Biochemist: This site on a polyketide cyclase from Pseudomonadota mixes greasy, aromatic side chains with polar and charged ones, mostly in loops and helices. How does a nanobody cover the first kind without leaving the second short of hydrogen bonds?

The target sequence is: MFLRRSSAALVLGISATAFAQSPAPTAAQRALIDLHYSAYGVAGDAAKIFPQTTTPDFQSCGANGSDCQGREPLAGQLGGIKKGLPDMKWEVLEVIAAGDRIIVRGQGSGTPAGPFFGVPHTGRSFKVMSIDIHTLRDGKIAYTHHLEDWAGAIRQLTGQPGH

The starting nanobody is: QVQLVESGGGLVQAGGSLRLSCAASGFTIRDKIPAWYRQAPGKEREWVAAILDDDTDIRYADSVKGRFTISRDNAKNTVYLQMNSLKPEDTAVYYCNVAKFSSSSSLLMYWGQGTQVTVSA

Structural biologist: Nothing here is measured in a lab; structures and outcomes alike are computed. Numbering is sequential along each chain, with no antibody scheme. Every swap is in the nanobody, and each mutant is compared with the template, the best design so far.

Biochemist: What does Arg59Val with Ser103Arg do to affinity?

Structural biologist: It sharply lowers predicted affinity. In the template, Arg59 in CDR2 rests on target Pro120, and Ser103 in CDR3 hydrogen-bonds to target Asp67 through side chain and backbone. The mutant cannot be placed reliably, and this pair alone cannot apportion blame.

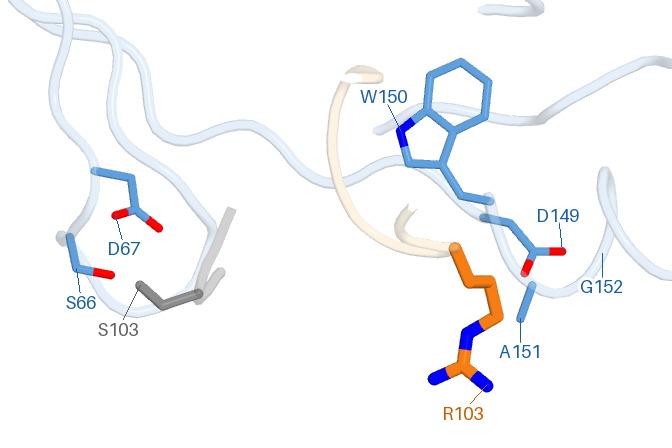
Ser103Arg overlaid on the template's pose near target Asp67 and Trp150, with the old side chain gray, the new one orange and target residues blue. The close-ups each come from a single predicted structure, whose polar contacts are dashed; the text counts only contacts that most of the models share.

Biochemist: Verdict on Leu108Phe, in CDR3?

Structural biologist: Detrimental, by prediction. The ring keeps leucine's contact with target Gln77 and reaches Asp67. Binder Ser105 gains a backbone hydrogen bond to target Trp150, but Ser103 loses its bonds to Asp67, and Ser102 no longer nestles against it. In this loop, the trade seems unfavorable.

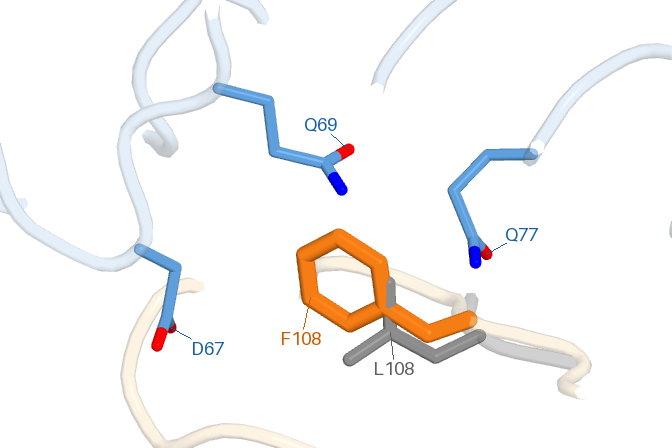
Leu108Phe with target Asp67, Gln69 and Gln77.

Biochemist: Does Ser103Arg alone push affinity up or down?

Structural biologist: Far down, in the prediction, with no dependable binding geometry. Arginine might seem a natural partner for target Asp67, but serine's short-range hydrogen bonds probably need a closeness that a long side chain cannot manage.

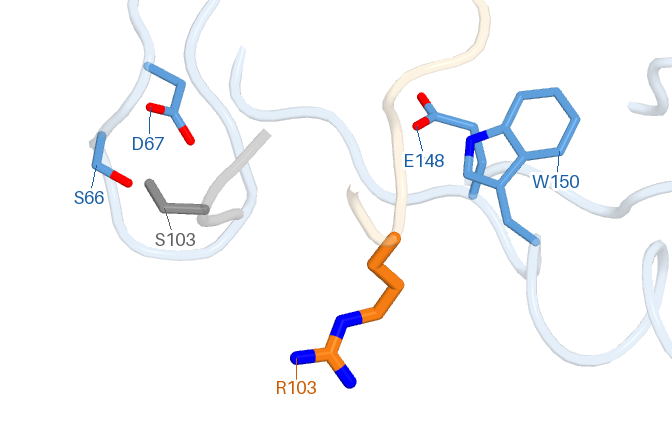
Ser103Arg overlaid on the template's pose, with target Ser66, Asp67 and Trp150.

Biochemist: What does Tyr110Arg do?

Structural biologist: It greatly weakens predicted binding and leaves the placement uncertain. This CDR3 tyrosine only grazes target Gln77, so contacts don't explain the loss. The ring may support the loop itself.

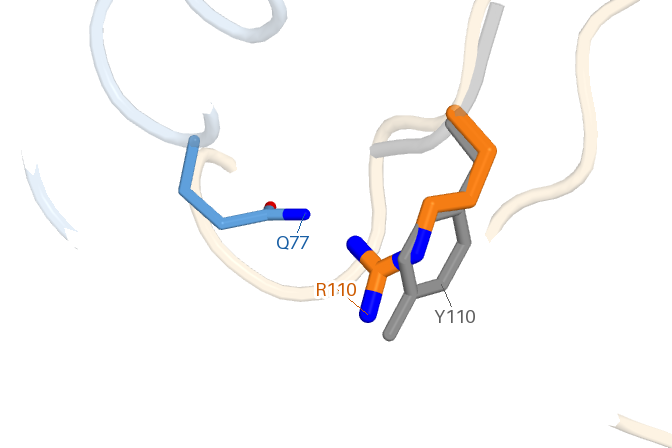
Tyr110Arg overlaid on the template's pose, with target Gln77.

Biochemist: Your verdict on Leu107Asp?

Structural biologist: Heavily detrimental, as modelled, and no credible complex emerges. Leu107 in CDR3 sits among target Ile81, Phe116, Phe117 and Trp150. A carboxylate there would presumably give up its water with little in return.

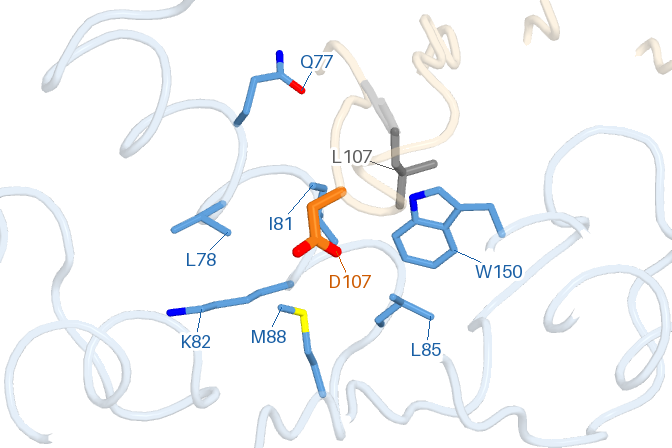
Leu107Asp overlaid on the template's pose, with target Gln77, Ile81 and Trp150.

Biochemist: Up or down for Ser102Asn, also in CDR3?

Structural biologist: Predicted affinity goes down. Asparagine still touches target Asp67 but lacks serine's hydrogen bond to it, and binder Met109 loses contact with target Ile81. The larger side chain may nudge the loop.

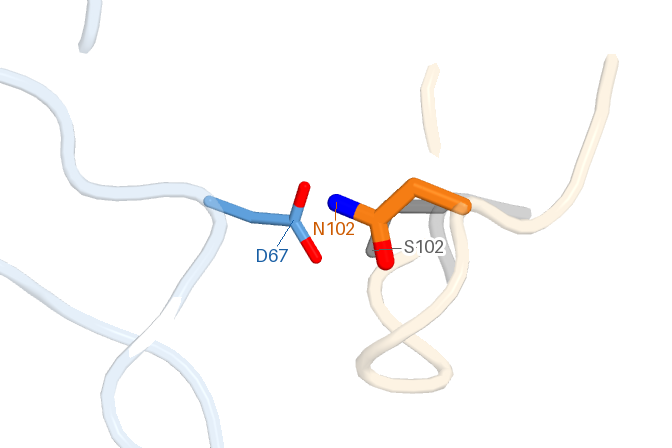
Ser102Asn beside target Asp67.

Biochemist: What do Ala50Gly and Met109Ile do together?

Structural biologist: They cut predicted affinity severely, leaving no trustworthy pose. Ala50 in CDR2 lies against target Pro115. Met109 in CDR3 meets target Ile81, Gly84, Phe116 and Phe117, while its backbone bonds to Gln77. Losing a methyl or branching a flexible side chain could each spoil the fit.

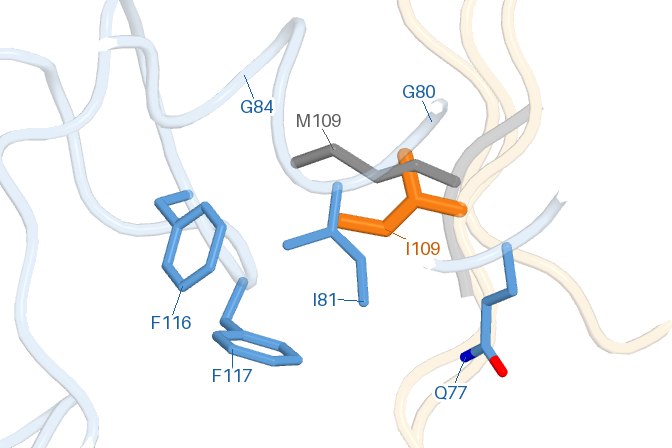
Met109Ile with target Gln77, Ile81, Gly84, Phe116 and Phe117.

Biochemist: Verdict on Ser105Val?

Structural biologist: Strongly detrimental, by computation, with the binding mode unresolved. Ser105 merely brushes target Trp150, so contacts say little. Valine's branching may restrict a backbone shape that CDR3 needs.

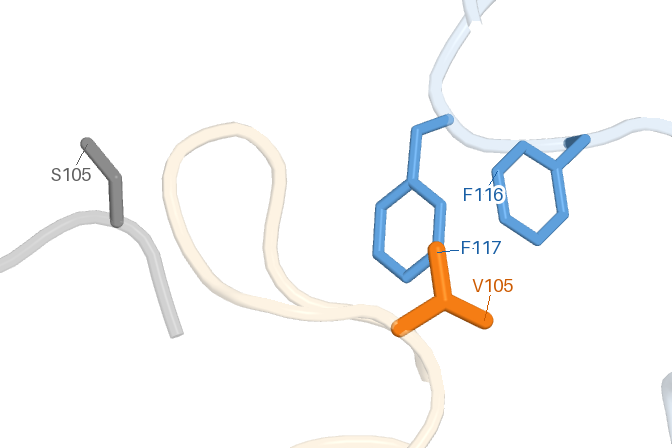
Ser105Val overlaid on the template's pose, with target Phe116 and Phe117.

Biochemist: Which way does Leu107Ser push affinity?

Structural biologist: Steeply down, in the prediction, and the nanobody finds no convincing position. Serine is uncharged, so aspartate's charge is unlikely to be the whole story. Both swaps remove the nonpolar bulk that fits against target Ile81 and its aromatic neighbors.

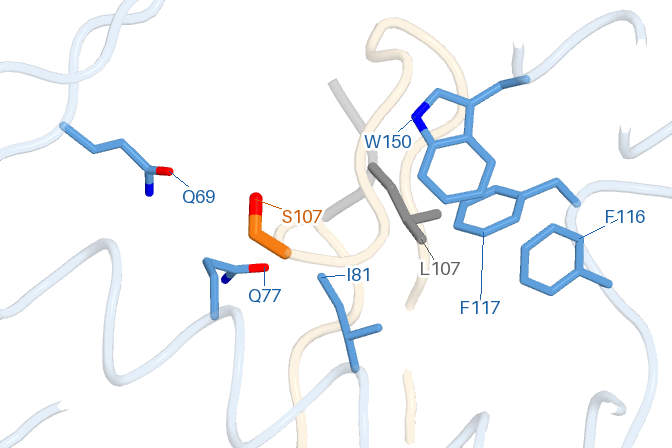
Leu107Ser overlaid on the template's pose, with target Ile81, Phe116, Phe117 and Trp150.

Biochemist: What does Ser102Ala do?

Structural biologist: It lowers predicted affinity greatly. Alanine lacks the hydroxyl that bonds to target Asp67, but without a reliable structure, I cannot say that this is the cause.

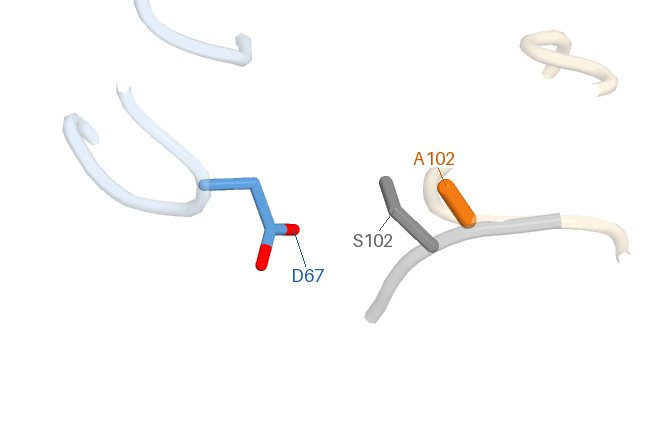
Ser102Ala overlaid on the template's pose, with target Asp67.

Biochemist: And the verdict on Phe101Leu with Ser103Arg?

Structural biologist: Very detrimental, as predicted, with no settled pose. Phe101 in CDR3 contacts target Phe117 and Trp150, and leucine would offer them less surface. But Ser103Arg is already damaging alone, so leucine's effect remains unknown.

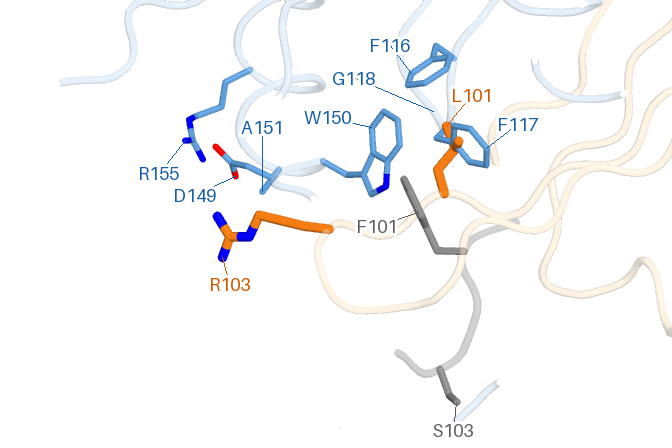
Phe101Leu and Ser103Arg overlaid on the template's pose, with target Phe116, Phe117 and Trp150.

Biochemist: Do Ala99Phe and Lys100Met move affinity up or down?

Structural biologist: Far down, computationally, and the arrangement becomes doubtful. In CDR3, Ala99 sits against target Phe117, which Lys100 only skims. A ring may not fit in alanine's space, though the swaps cannot be separated. The starting design remains the template.

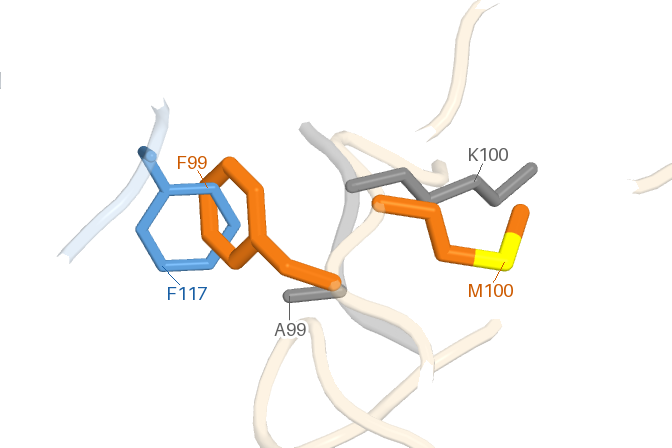
Ala99Phe and Lys100Met overlaid on the template's pose, with target Phe117.

Biochemist: What does Ile33Phe, in CDR1, do?

Structural biologist: It raises predicted affinity. The ring retains isoleucine's contact with target Phe117 and extends to Gly118, plausibly covering that loop better. This comes despite lost packing between binder Tyr37 and target Gly114, Phe101 and target Trp150, and Ser102 and target Asp67. This mutant becomes the template.

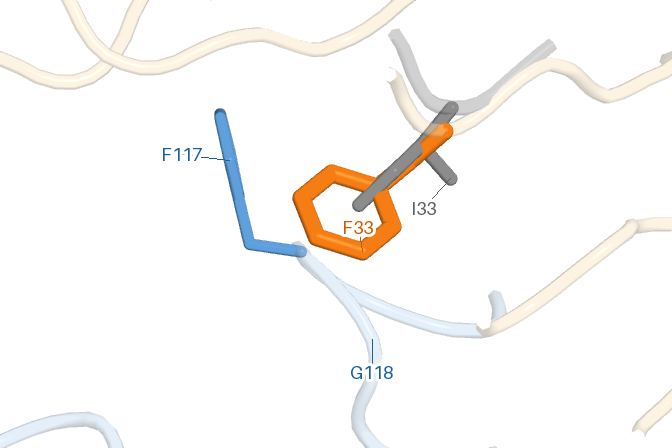
Ile33Phe with target Phe117 and Gly118.

Biochemist: Verdict on Ala50Ile?

Structural biologist: Severely detrimental in the prediction, which yields no secure placement. Ala50 already meets target Pro115, as do binder Trp47 and Leu52, so isoleucine probably crowds an occupied space.

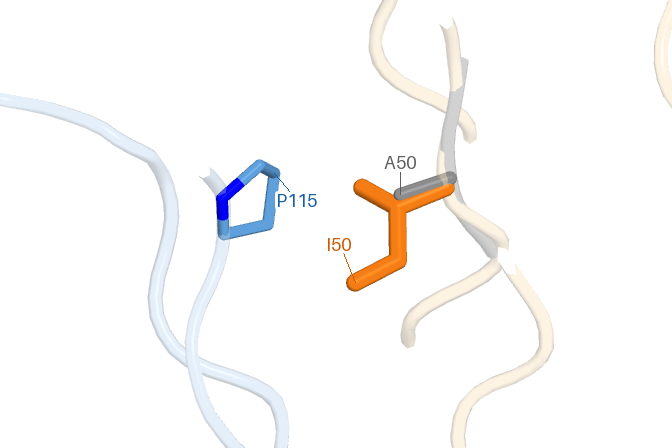
Ala50Ile overlaid on the template's pose, with target Pro115.

Biochemist: With Phe33 present, does Ser102Ala send affinity up or down?

Structural biologist: Far down again, as modelled, and again without a believable complex. Serine still hydrogen-bonds to target Asp67 in this template, and the CDR1 ring does not make alanine tolerable.

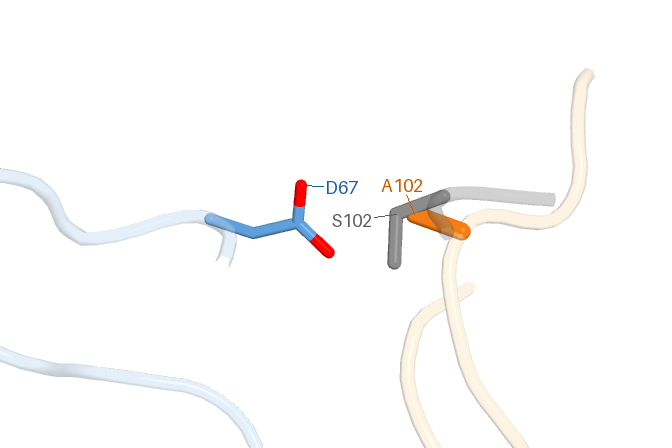
Ser102Ala overlaid on the Phe33 template's pose, with target Asp67.

Biochemist: What does Ser105Gly with Leu108Phe do?

Structural biologist: It raises predicted affinity, and both swaps join the template. Gly105, like serine, hardly meets target Trp150. Phe108 keeps target Gln77 and adds Gln69, rather than Asp67 as before. Binder Leu107 gains a backbone hydrogen bond to Gln77, and Ser102 settles against Asp67 again. Glycine may let the loop accommodate the ring, but Phe33 is also new since the earlier Leu108Phe mutant, so no single swap earns the credit.

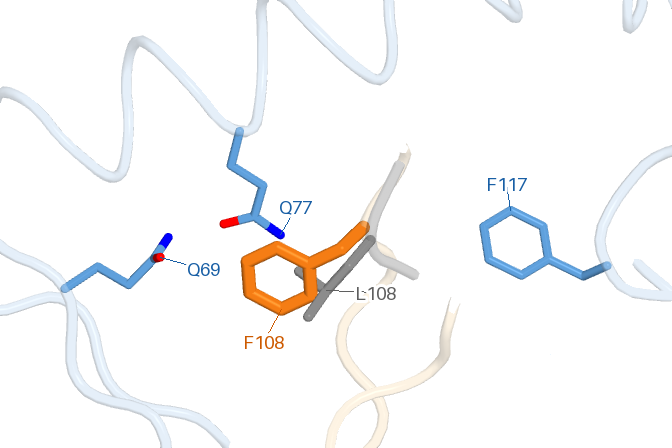
Leu108Phe with target Gln69, Gln77 and Phe117.

Biochemist: Verdict on Ser102Gly?

Structural biologist: Beneficial, by prediction, and it is carried forward. Glycine gives up the hydrogen bond to target Asp67 and scarcely contacts it, while binder Ser103 gains a bond to target Ser66. So the hydroxyl at 102 is dispensable in this template. Since alanine fares badly in earlier ones, I suspect glycine's backbone freedom compensates by letting Ser103 sit better.

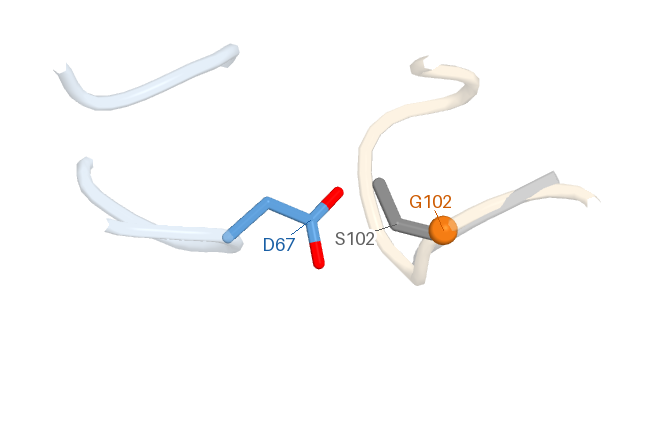
Ser102Gly beside target Asp67.

Biochemist: Does Gly102Tyr push affinity up or down?

Structural biologist: Far down, in the prediction. Tyrosine makes fuller contact with target Asp67, but binder Ser103 loses its hydrogen bonds to Ser66 and Asp67. The ring apparently displaces a more valuable neighbor, and the template keeps glycine.

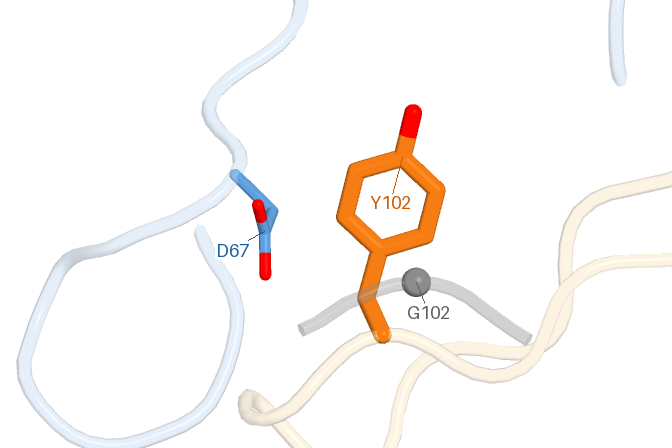
Gly102Tyr beside target Asp67.

Biochemist: Which design comes out best overall?

Structural biologist: The one carrying Ile33Phe, Ser102Gly, Ser105Gly and Leu108Phe. Its interface is confidently modelled, and it is predicted to bind far better than the starting nanobody.

Its sequence is: QVQLVESGGGLVQAGGSLRLSCAASGFTIRDKFPAWYRQAPGKEREWVAAILDDDTDIRYADSVKGRFTISRDNAKNTVYLQMNSLKPEDTAVYYCNVAKFGSSGSLFMYWGQGTQVTVSA

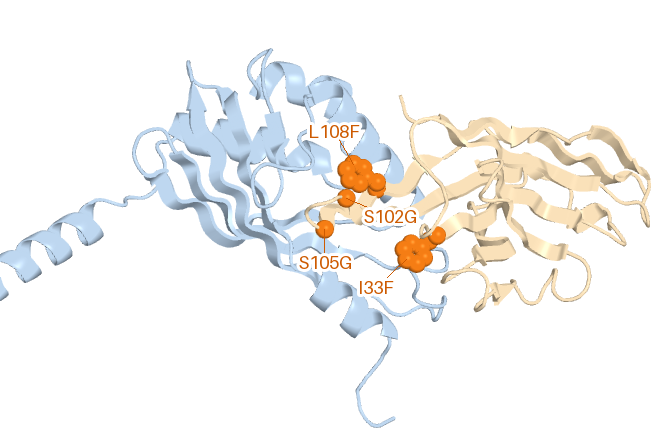
The final complex, with the target pale blue, the nanobody pale orange and side chains that differ from the start as orange spheres.

Biochemist: What does this target want from a binder?

Structural biologist: The predictions favor nonpolar cover for the target loop from Ala113 to His121. Binder Phe33, Ala99, Phe101, Leu107 and Met109 gather around target Phe117, with Leu107 also meeting Phe116 and Trp150. Binder Trp47, a small Ala50 and Leu52 surround target Pro115, while framework Trp111 meets Gly80 and Lys83 in a target helix.

At the polar edge, they favor short-range hydrogen bonds: binder Ser103 to target Ser66 and Asp67, and the backbones of Ser104 and Leu107 to Asp67 and Gln77, respectively. Glycine suits binder position 102, and Phe108 against target Gln69 and Gln77 is favored in the company of Gly105 and Phe33.

They disfavor polar residues at binder position 107, arginine at 103 or 110, isoleucine at 50, valine at 105, and alanine or bulkier replacements at 102. Above all, avoid buying a new contact at the expense of Ser103's hold on target Asp67.